A proline in an exposed loop, flanked by an isoleucine, a second proline and several acidic residues, marks this site on the death domain of NF-κB p105 (UniProt P19838). The binder is an antibody Fv. All structures and binding effects described here are computed, not measured.

Target sequence: QGDMKQLAEDVKLQLYKLLEIPDPDKNWATLAQKLGLGILNNAFRLSPAPSKTLMDNYEVSGGTVRELVEALRQMGYTEAIEVIQAAS

Starting Fv: VH: QVQLVESGGGVVQPGRSLRLSCAASGFTFSDYYMMWVRQAPGKGLEWVANIILDGSIKYHADSVKGRFTISRDNSKITLYLQMNSLRTEDTAVYYCARWSSGSDAFDIWGQGTLVTVSS VL: DIVMTQSPLSLTVTPGEPASISCRSSQSLLHKNGFNYLDWYLQKPGQSPQVLISYGSYRASGVPDRFSGSGSGTDFTLKISRVEAEDVGVYYCMQAKKVPYTFGPGTKVDIR

Structure prediction before any mutation:
């Protein structure tokens, strides 16, 4: 079951840090692309907090934790998946 | 103010080891992806190694793989480069740098520390 | 490895006149996420590198608007609309699309 409201704030904060790195295969911009939000990447970049802005947009759009984990799996981002799954 | 300061450079013979340190201040060190870059005298910049926030993932250039190891101690707010089996071609100024999502770039660099490897 | 080249390798500019530096990569730097992973750095004499441009075109904070970056894929250009004395140094492009990160050979800019 996958409503984004089920993730604790400290889990989201850890995820934001993991997504704000220089590796383009494991960053927020590629996550956005995998979640179908890639068209907004220029707007996310201009935000003072791109990962948070992405994740807030995804949550408001009805995105699920299950879909988030699948996107991270497609990116090969095991460390980010573990942060989410340790909280469940 | 945000600052990186390298130390540990010096003159050594080939085959010896050195450990470089990069002391950070003015920011939360454990939140930042870090890099070493070197510059041989009169030459361009060459990437050496990167390390993720908690130190669990490291990347090294092929030219130093197996000889150099990047590491960090977040409790001591310090980045390291252990350099073993030094060669004359490792002679360079070594810079540490941090990557910032605010600038989408390596936006803070230290002043560099010189390593000279000669017989 | 992605090979980076720059042209020219050296140029001398009269103060107040424009300068243009080309950077080419052996593979496309455009990622599926929509960004070009090409950065520009300036190393002034005796100093550490400083970032000028990220993602091919976005000026870093504090960088004067006379600096602009353009291009996509494999061809990128840095332009300085009016060169000033403080712009003297070596300009490097760097690809950050994939490890190993690689720099161009540098373009030395001097003033006449």
């Amino acid at each position: 079951q996958g409503d984004m409201k089920q993730l604790a704030e400290d889990v989201k904060l850890q995820l934001y840090k993991l997504l704000e790195i220089p590796d383009p295969d494991k960053n927020w911009a590629t996550l956005a692309q995998k979640l179908g939000l890639g068209i907004l990447n220029n707007a996310f970049r201009l935000s003072p907090a791109p990962s948070k802005t992405l994740m807030d947009n995804y949550e408001v759009s009805g995105g699920t934790v299950r879909e988030l984990v699948e996107a991270l799996r497609q990116m090969g981002y095991t460390e980010a998946i573990e942060v989410i799954q340790a909280a469940s | 103010q945000v600052q990186l300061v390298e130390s540990g450079g010096g003159v050594v013979q080939p085959g010896r080891s050195l450990r470089l340190s990069c002391a950070a201040s003015g920011f939360t060190f454990s939140d930042y992806y870090m890099m070493w870059v070197r510059q041989a005298p009169g030459k361009g910049l060459e990437w050496v190694a990167n390390i993720i926030l908690d130190g669990s993932i490291k990347y090294h250039a092929d030219s130093v793989k197996g000889r150099f190891t990047i590491s960090r101690d977040n409790s001591k707010i310090t980045l390291y480069l252990q350099m073993n089996s030094l060669r004359t071609e490792d002679t360079a100024v070594y810079y540490c740098a941090r990557w910032s999502s605010g600038s989408d770039a390596f936006d803070i660099w230290g002043q560099g520390t010189l390593v000279t490897v000669s017989s | 490895d992605i090979v980076m080249t720059q042209s020219p390798l050296s140029l001398t500019v009269t103060p107040g006149e424009p300068a243009s530096i080309s950077c080419r990569s052996s593979q496309s730097l455009l990622h599926k996420n929509g960004f070009n992973y090409l950065d520009w750095y300036l190393q002034k004499p005796g100093q550490s590198p400083q970032v000028l441009i990220s993602y091919g075109s976005y000026r870093a904070s504090g960088v004067p608007d006379r600096f602009s970056g353009s291009g996509s894929g494999t061809d990128f250009t840095l332009k300085i609309s009016r060169v000033e004395a403080e712009d003297v140094g070596v300009y490097y492009c760097m690809q950050a699309k994939k490890v190993p990160y690689t720099f161009g050979p540098g373009t030395k800019v001097d003033i006449r």

Numbering is sequential along each chain. HC and LC mark the antibody's heavy and light chains, and unprefixed residues belong to the target. At the start, HC Tyr33 and HC Trp99 lie against Ile21 and Pro22, while HC Asp31 forms a salt bridge with Lys17. CDR-L1 covers much of the stretch from Pro24 to Thr30, and CDR-L2 meets Asn42 and Arg45.

The first variant, HC Ile52Leu/LC Lys97Leu, is predicted to be inconsequential. HC Leu52 reaches Ile21, where the isoleucine has no steady contact, and LC Leu97 rests on Pro24, which the lysine only grazes. Elsewhere, some hydrogen bonds form and LC Asn33 loses its backbone bond to Asn41. The added hydrophobic contact brings no clear return, so the starting Fv remains the working design.

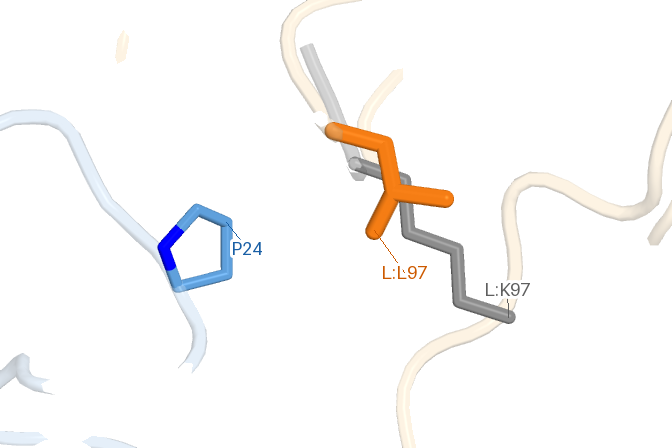
LC Lys97Leu beside Pro24, with the old side chain gray, the new one orange and target residues blue. The close-ups each come from a single predicted structure, whose polar contacts are dashed; only those that persist from model to model count as bonds in the text.

Where LC Tyr37Val/LC Lys97Ala is made, predicted affinity is preserved. In CDR-L1, valine gives up the tyrosine's hydrogen bond to Asn27 but stays against Pro24, while the alanine is as peripheral as the lysine. New contacts, from HC Ile52 to Ile21 and Tyr77 and from HC Phe106 to Pro22, may offset the lost bond. Neither replacement is kept.

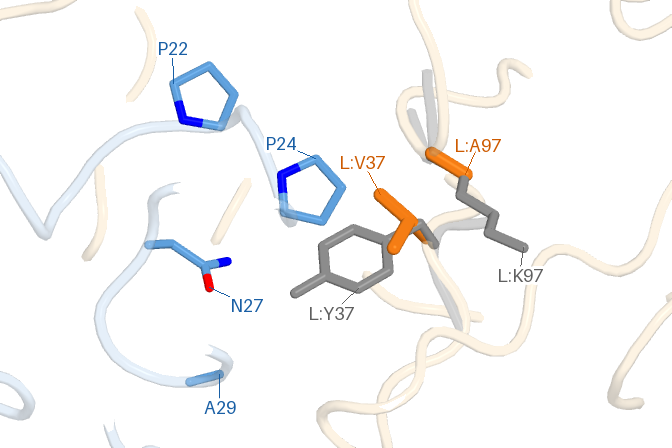
LC Tyr37Val/LC Lys97Ala with target Pro22, Pro24, Asn27 and Ala29.

The HC Ser100Trp/LC Lys97Val variant is expected to bind more strongly than the working design. The CDR-H3 serine has no settled partner, whereas tryptophan lies against Pro48 and Pro50. LC Val97 still only brushes Pro24, and LC Asn33 loses its backbone bond to Asn41. Aromatic faces pair well with proline rings, which offers a plausible explanation, although neither replacement is tested alone. Both are carried forward.

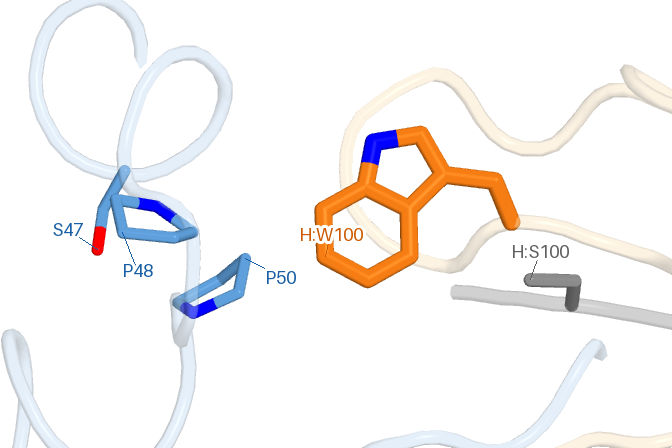
HC Ser100Trp with target Ser47, Pro48 and Pro50.

For HC Leu53Asn/LC Val97Trp, the computed call on binding is neutral. Asparagine loses the leucine's contact with Lys17, and even tryptophan at LC 97 merely skims Pro22 and Pro24. CDR-L1 gains hydrogen bonds to Pro24, Thr30 and Asn41, perhaps balancing the loss. The working design stands.

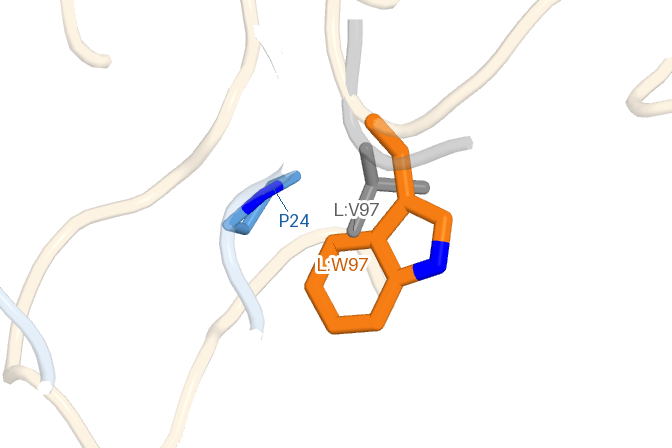
LC Val97Trp beside target Pro24.

Built into the working design, LC Tyr37Thr greatly loosens predicted binding and is dropped. The tyrosine lies on Pro24 and bonds to Asn27, but with threonine the complex cannot be placed reliably, so there are no new contacts to interpret. Since the similarly sized valine is tolerated, polarity may be the trouble, though that variant differs at other positions too.

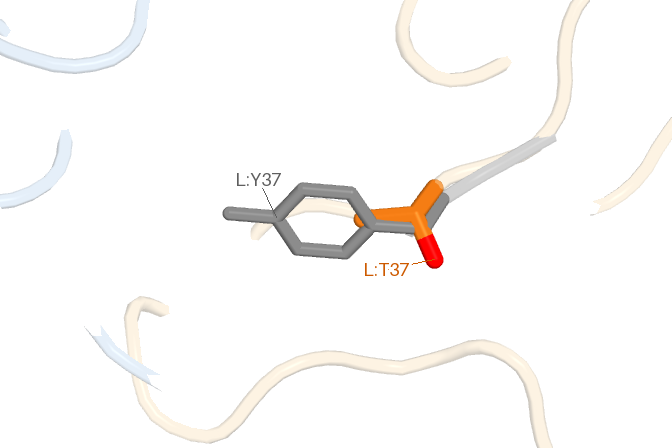
LC Tyr37Thr, with the previous binder laid onto the new pose and no target residue near enough to draw.

The modelled verdict on LC Asn33Gln is strongly detrimental. Asparagine fits against Ala29 and Thr30 and hydrogen-bonds to the latter, whereas glutamine leaves the docking uncertain. The amide is unchanged and only a methylene is added, which suggests that reach matters at the start of this target helix. The asparagine stays.

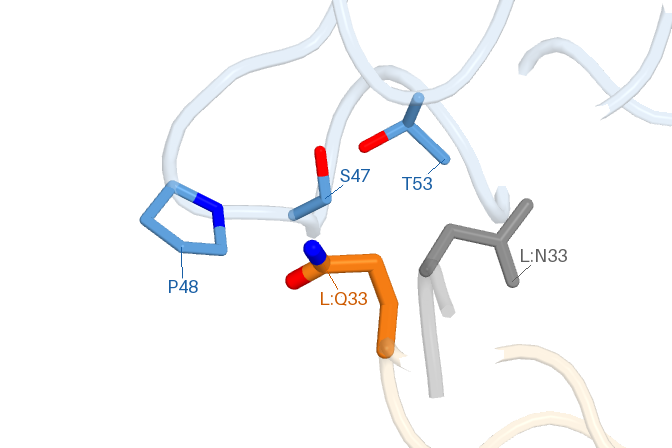
LC Asn33Gln with target Ser47, Pro48 and Thr53, the previous binder superposed on the new pose.

With HC Asn50Tyr/HC Leu53Gln, predicted affinity climbs. In CDR-H2, tyrosine settles on Pro22, which the asparagine hardly reaches. Glutamine keeps the leucine's contact with Lys17 and adds a hydrogen bond to its backbone, something the shorter asparagine tried at HC 53 does not manage. HC Tyr33 also bonds to that backbone, and LC Tyr101 closes on Pro22. Fuller enclosure of the proline and better polar anchoring could both contribute, and the pair joins the working design.

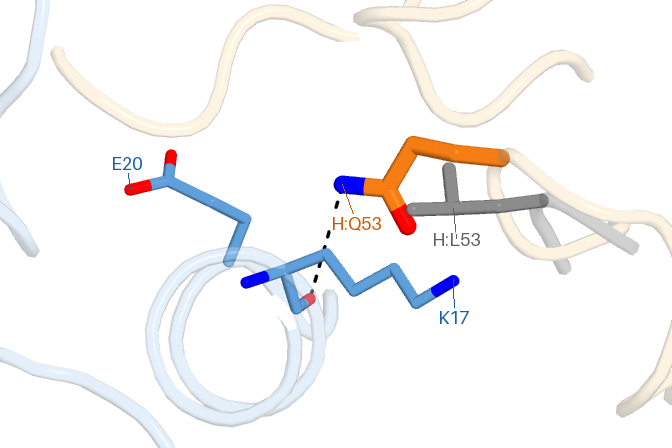
HC Leu53Gln with target Lys17 and Glu20.

The LC Tyr37Gln variant is expected to bind far more weakly than the working design. Glutamine still meets Pro24 but does not bond to Asn27. Elsewhere, HC Gln53 loses its packing against Lys17, while LC Asn33 regains the backbone bond to Asn41. Valine also lacks the Asn27 bond, so the likelier reading of valine, threonine and glutamine together is that Pro24 needs a nonpolar surface here. Tyrosine is retained.

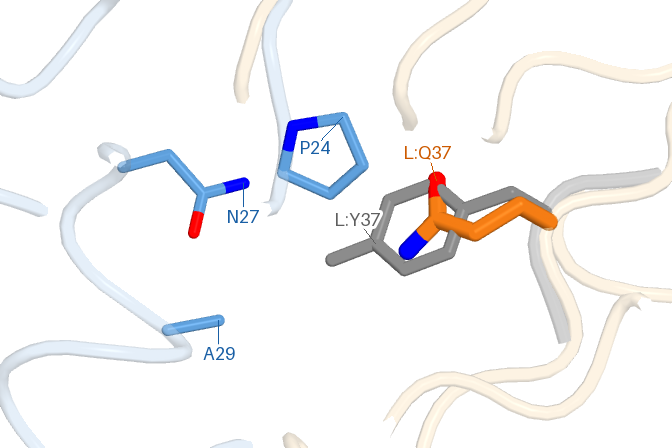
LC Tyr37Gln with target Pro24, Asn27 and Ala29.

Evaluated for binding, HC Tyr33Glu/LC Tyr101Leu draws a very unfavorable prediction. Both tyrosines normally flank Pro22 and hydrogen-bond to the target backbone. Without them the Fv adopts a different pose, with glutamate just grazing Asn42, Ala43 and Leu46, and leucine grazing Leu46. A carboxylate near Glu20 may be repelled, and losing the rings may open the proline's pocket, but these effects cannot be separated. The variant is set aside.

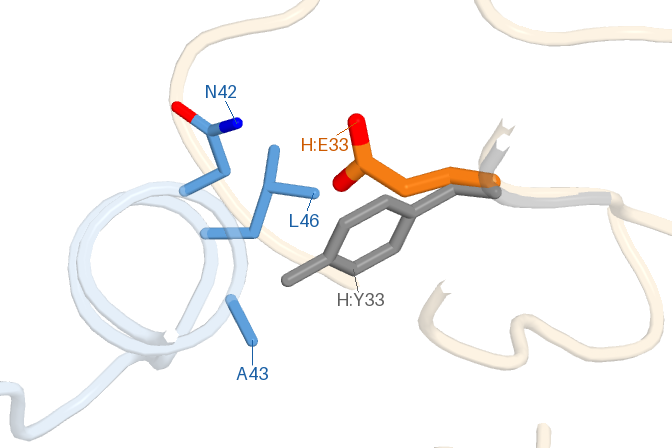
HC Tyr33Glu with target Asn42, Ala43 and Leu46, the previous binder superposed on the new pose.

Introducing HC Tyr33Gly/LC His31Phe sharply loosens modelled binding, and neither replacement is kept. No trustworthy pose emerges. Glycine removes the side chain that covers Glu20, Ile21 and Pro22, and may make CDR-H1 more flexible. LC His31 lies on Pro24 and Thr30 and bonds to Asp25, a bond phenylalanine cannot make. Either change could be responsible.

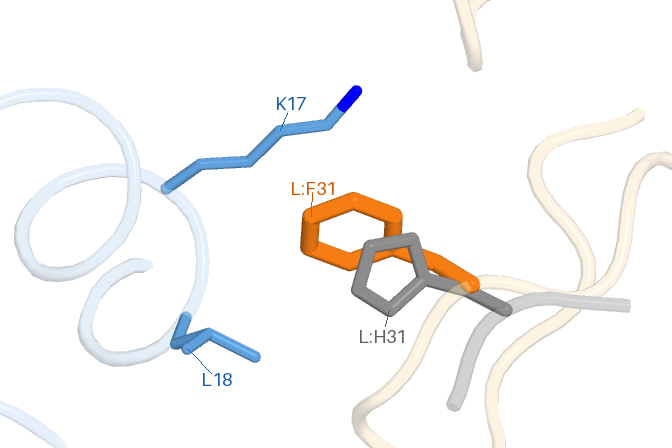
LC His31Phe with target Lys17 and Leu18, the previous binder superposed on the new pose.

HC Tyr33Ala/LC Val99Arg is predicted to be slightly beneficial. Alanine keeps only the Pro22 contact, but HC Ile52 now reaches Ile21 and HC Gln53 bonds to the Glu20 backbone. In CDR-L3, arginine forms a salt bridge with Asp23, where valine has no stable contact. These gains may compensate for the missing ring. Evidently tyrosine is not indispensable at HC 33, so the earlier losses may reflect glutamate and glycine specifically, or their partner replacements. This becomes the working design.

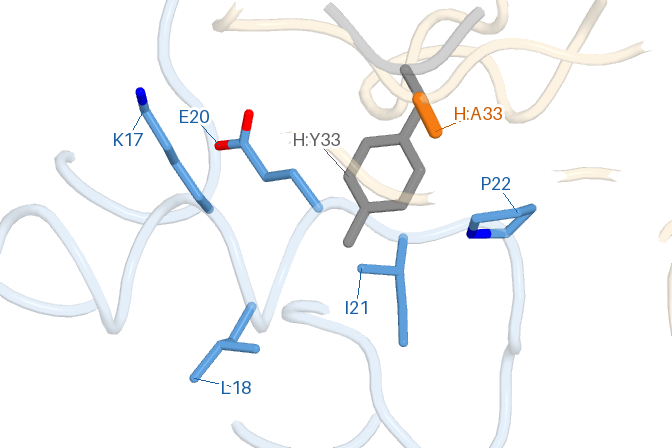
HC Tyr33Ala with target Lys17, Leu18, Glu20, Ile21 and Pro22.

Where HC Ser101Tyr/LC Phe35Ile is made, computed affinity falls steeply. Tyrosine loses the serine's hydrogen bond to Glu20 and reaches Pro50, apparently displacing HC Trp100, which leaves Pro48 and Pro50. LC Phe35 normally sits among Trp28, Ala29, Asn41 and Arg45, a surface that isoleucine scarcely meets. LC Tyr58 also shifts its hydrogen bond from Asn42 to Arg45. With packing disturbed on both chains, neither replacement can be singled out, and both are dropped.

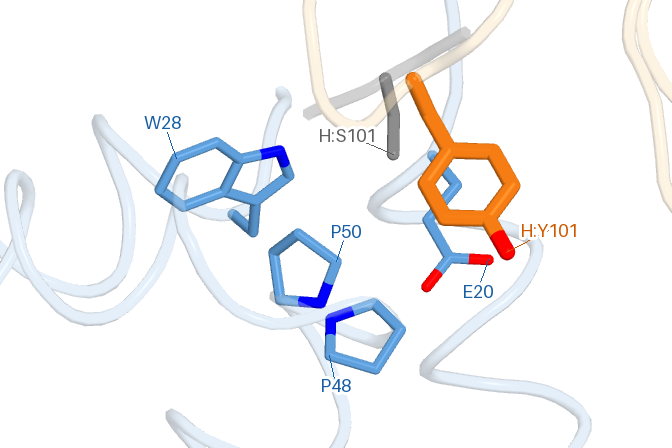
HC Ser101Tyr with target Glu20, Trp28, Pro48 and Pro50.

The HC Met35Ile/HC Ile52Leu variant is expected to bind on par with the working design. Isoleucine loses the longer methionine's contact with Pro22, and LC Tyr101 no longer packs there either. Meanwhile, leucine touches Leu18 as well as Ile21, and HC Ile57 meets Ile21 and Tyr77. This looks like an even trade of hydrophobic contact, and it is not adopted.

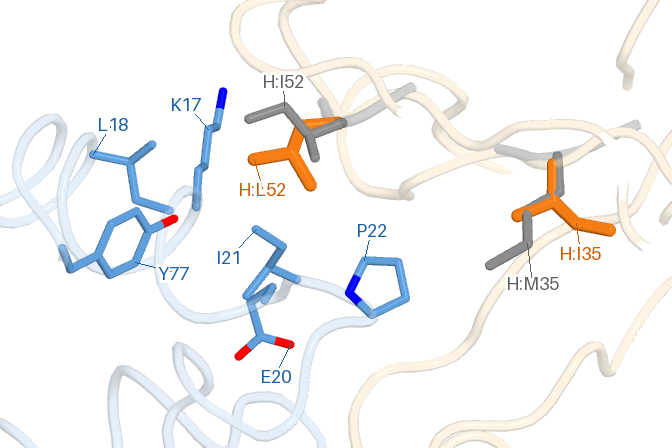
HC Met35Ile/HC Ile52Leu with target Leu18, Ile21, Pro22, Tyr77 and their neighbors.

For HC Asp31Trp/LC Arg99His, the predicted effect on binding is neutral. The salt bridges to Lys17 and Asp23 disappear. Tryptophan only brushes Lys17, but histidine rests against Asp23 and bonds to the Pro22 backbone, and LC Lys32 gains a backbone hydrogen bond with target Gln33. The charge pairs thus seem replaceable, perhaps because water competes for them. The working design is unchanged.

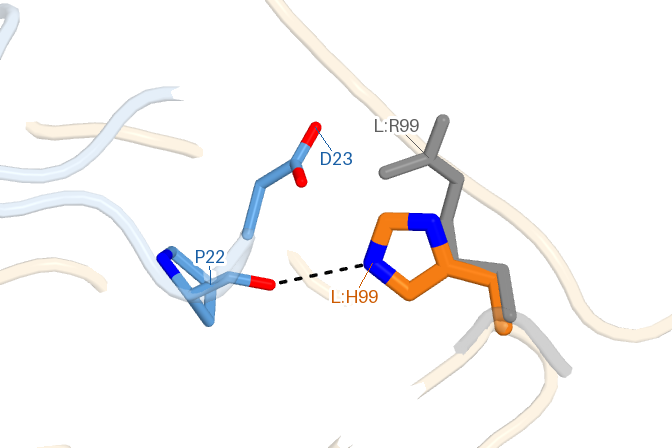
LC Arg99His with target Pro22 and Asp23.

The best design overall carries HC Tyr33Ala/Asn50Tyr/Leu53Gln/Ser100Trp and LC Lys97Val/Val99Arg. It is predicted to bind far better than the start, with a confidently modelled interface.

Final Fv: VH: QVQLVESGGGVVQPGRSLRLSCAASGFTFSDYAMMWVRQAPGKGLEWVAYIIQDGSIKYHADSVKGRFTISRDNSKITLYLQMNSLRTEDTAVYYCARWWSGSDAFDIWGQGTLVTVSS VL: DIVMTQSPLSLTVTPGEPASISCRSSQSLLHKNGFNYLDWYLQKPGQSPQVLISYGSYRASGVPDRFSGSGSGTDFTLKISRVEAEDVGVYYCMQAVKRPYTFGPGTKVDIR

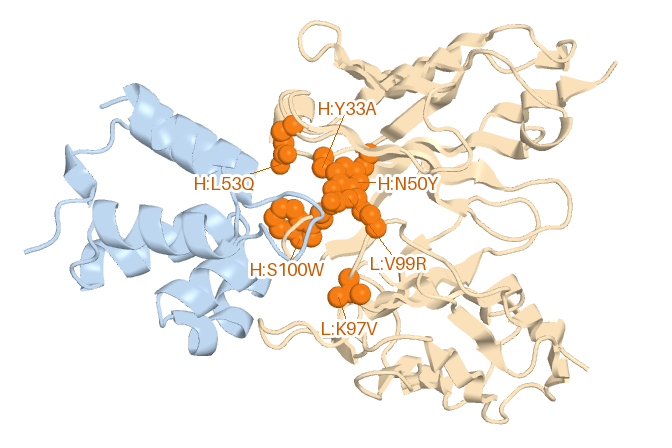
The whole final complex, with the target pale blue, the binder pale orange and side chains that differ from the start as orange spheres.

The predictions favor a binder that covers this target's prolines with aromatic and other nonpolar side chains. HC Tyr50, HC Trp99 and LC Tyr101 surround Pro22, helped by HC Ala33 and HC Met35, while HC Trp100 covers Pro48 and Pro50. LC 37 needs a hydrophobic face for Pro24, and a broad ring at LC 35 appears to suit the surface between Trp28 and Arg45.

Around that core, the models favor polar groups of suitable reach: glutamine at HC 53 for the Lys17 and Glu20 backbone, serine at HC 101 for Glu20, histidine at LC 31 for Asp25 and asparagine at LC 33 for Thr30. Arginine or histidine can serve at LC 99 beside Asp23, and HC 31, HC 52 and LC 97 appear permissive. The clearest things to avoid are threonine or glutamine at LC 37 and a longer amide at LC 33. On the evidence of paired replacements only, also avoid glutamate or glycine at HC 33, bulk at HC 101, phenylalanine at LC 31 and loss of the rings at LC 35 and LC 101.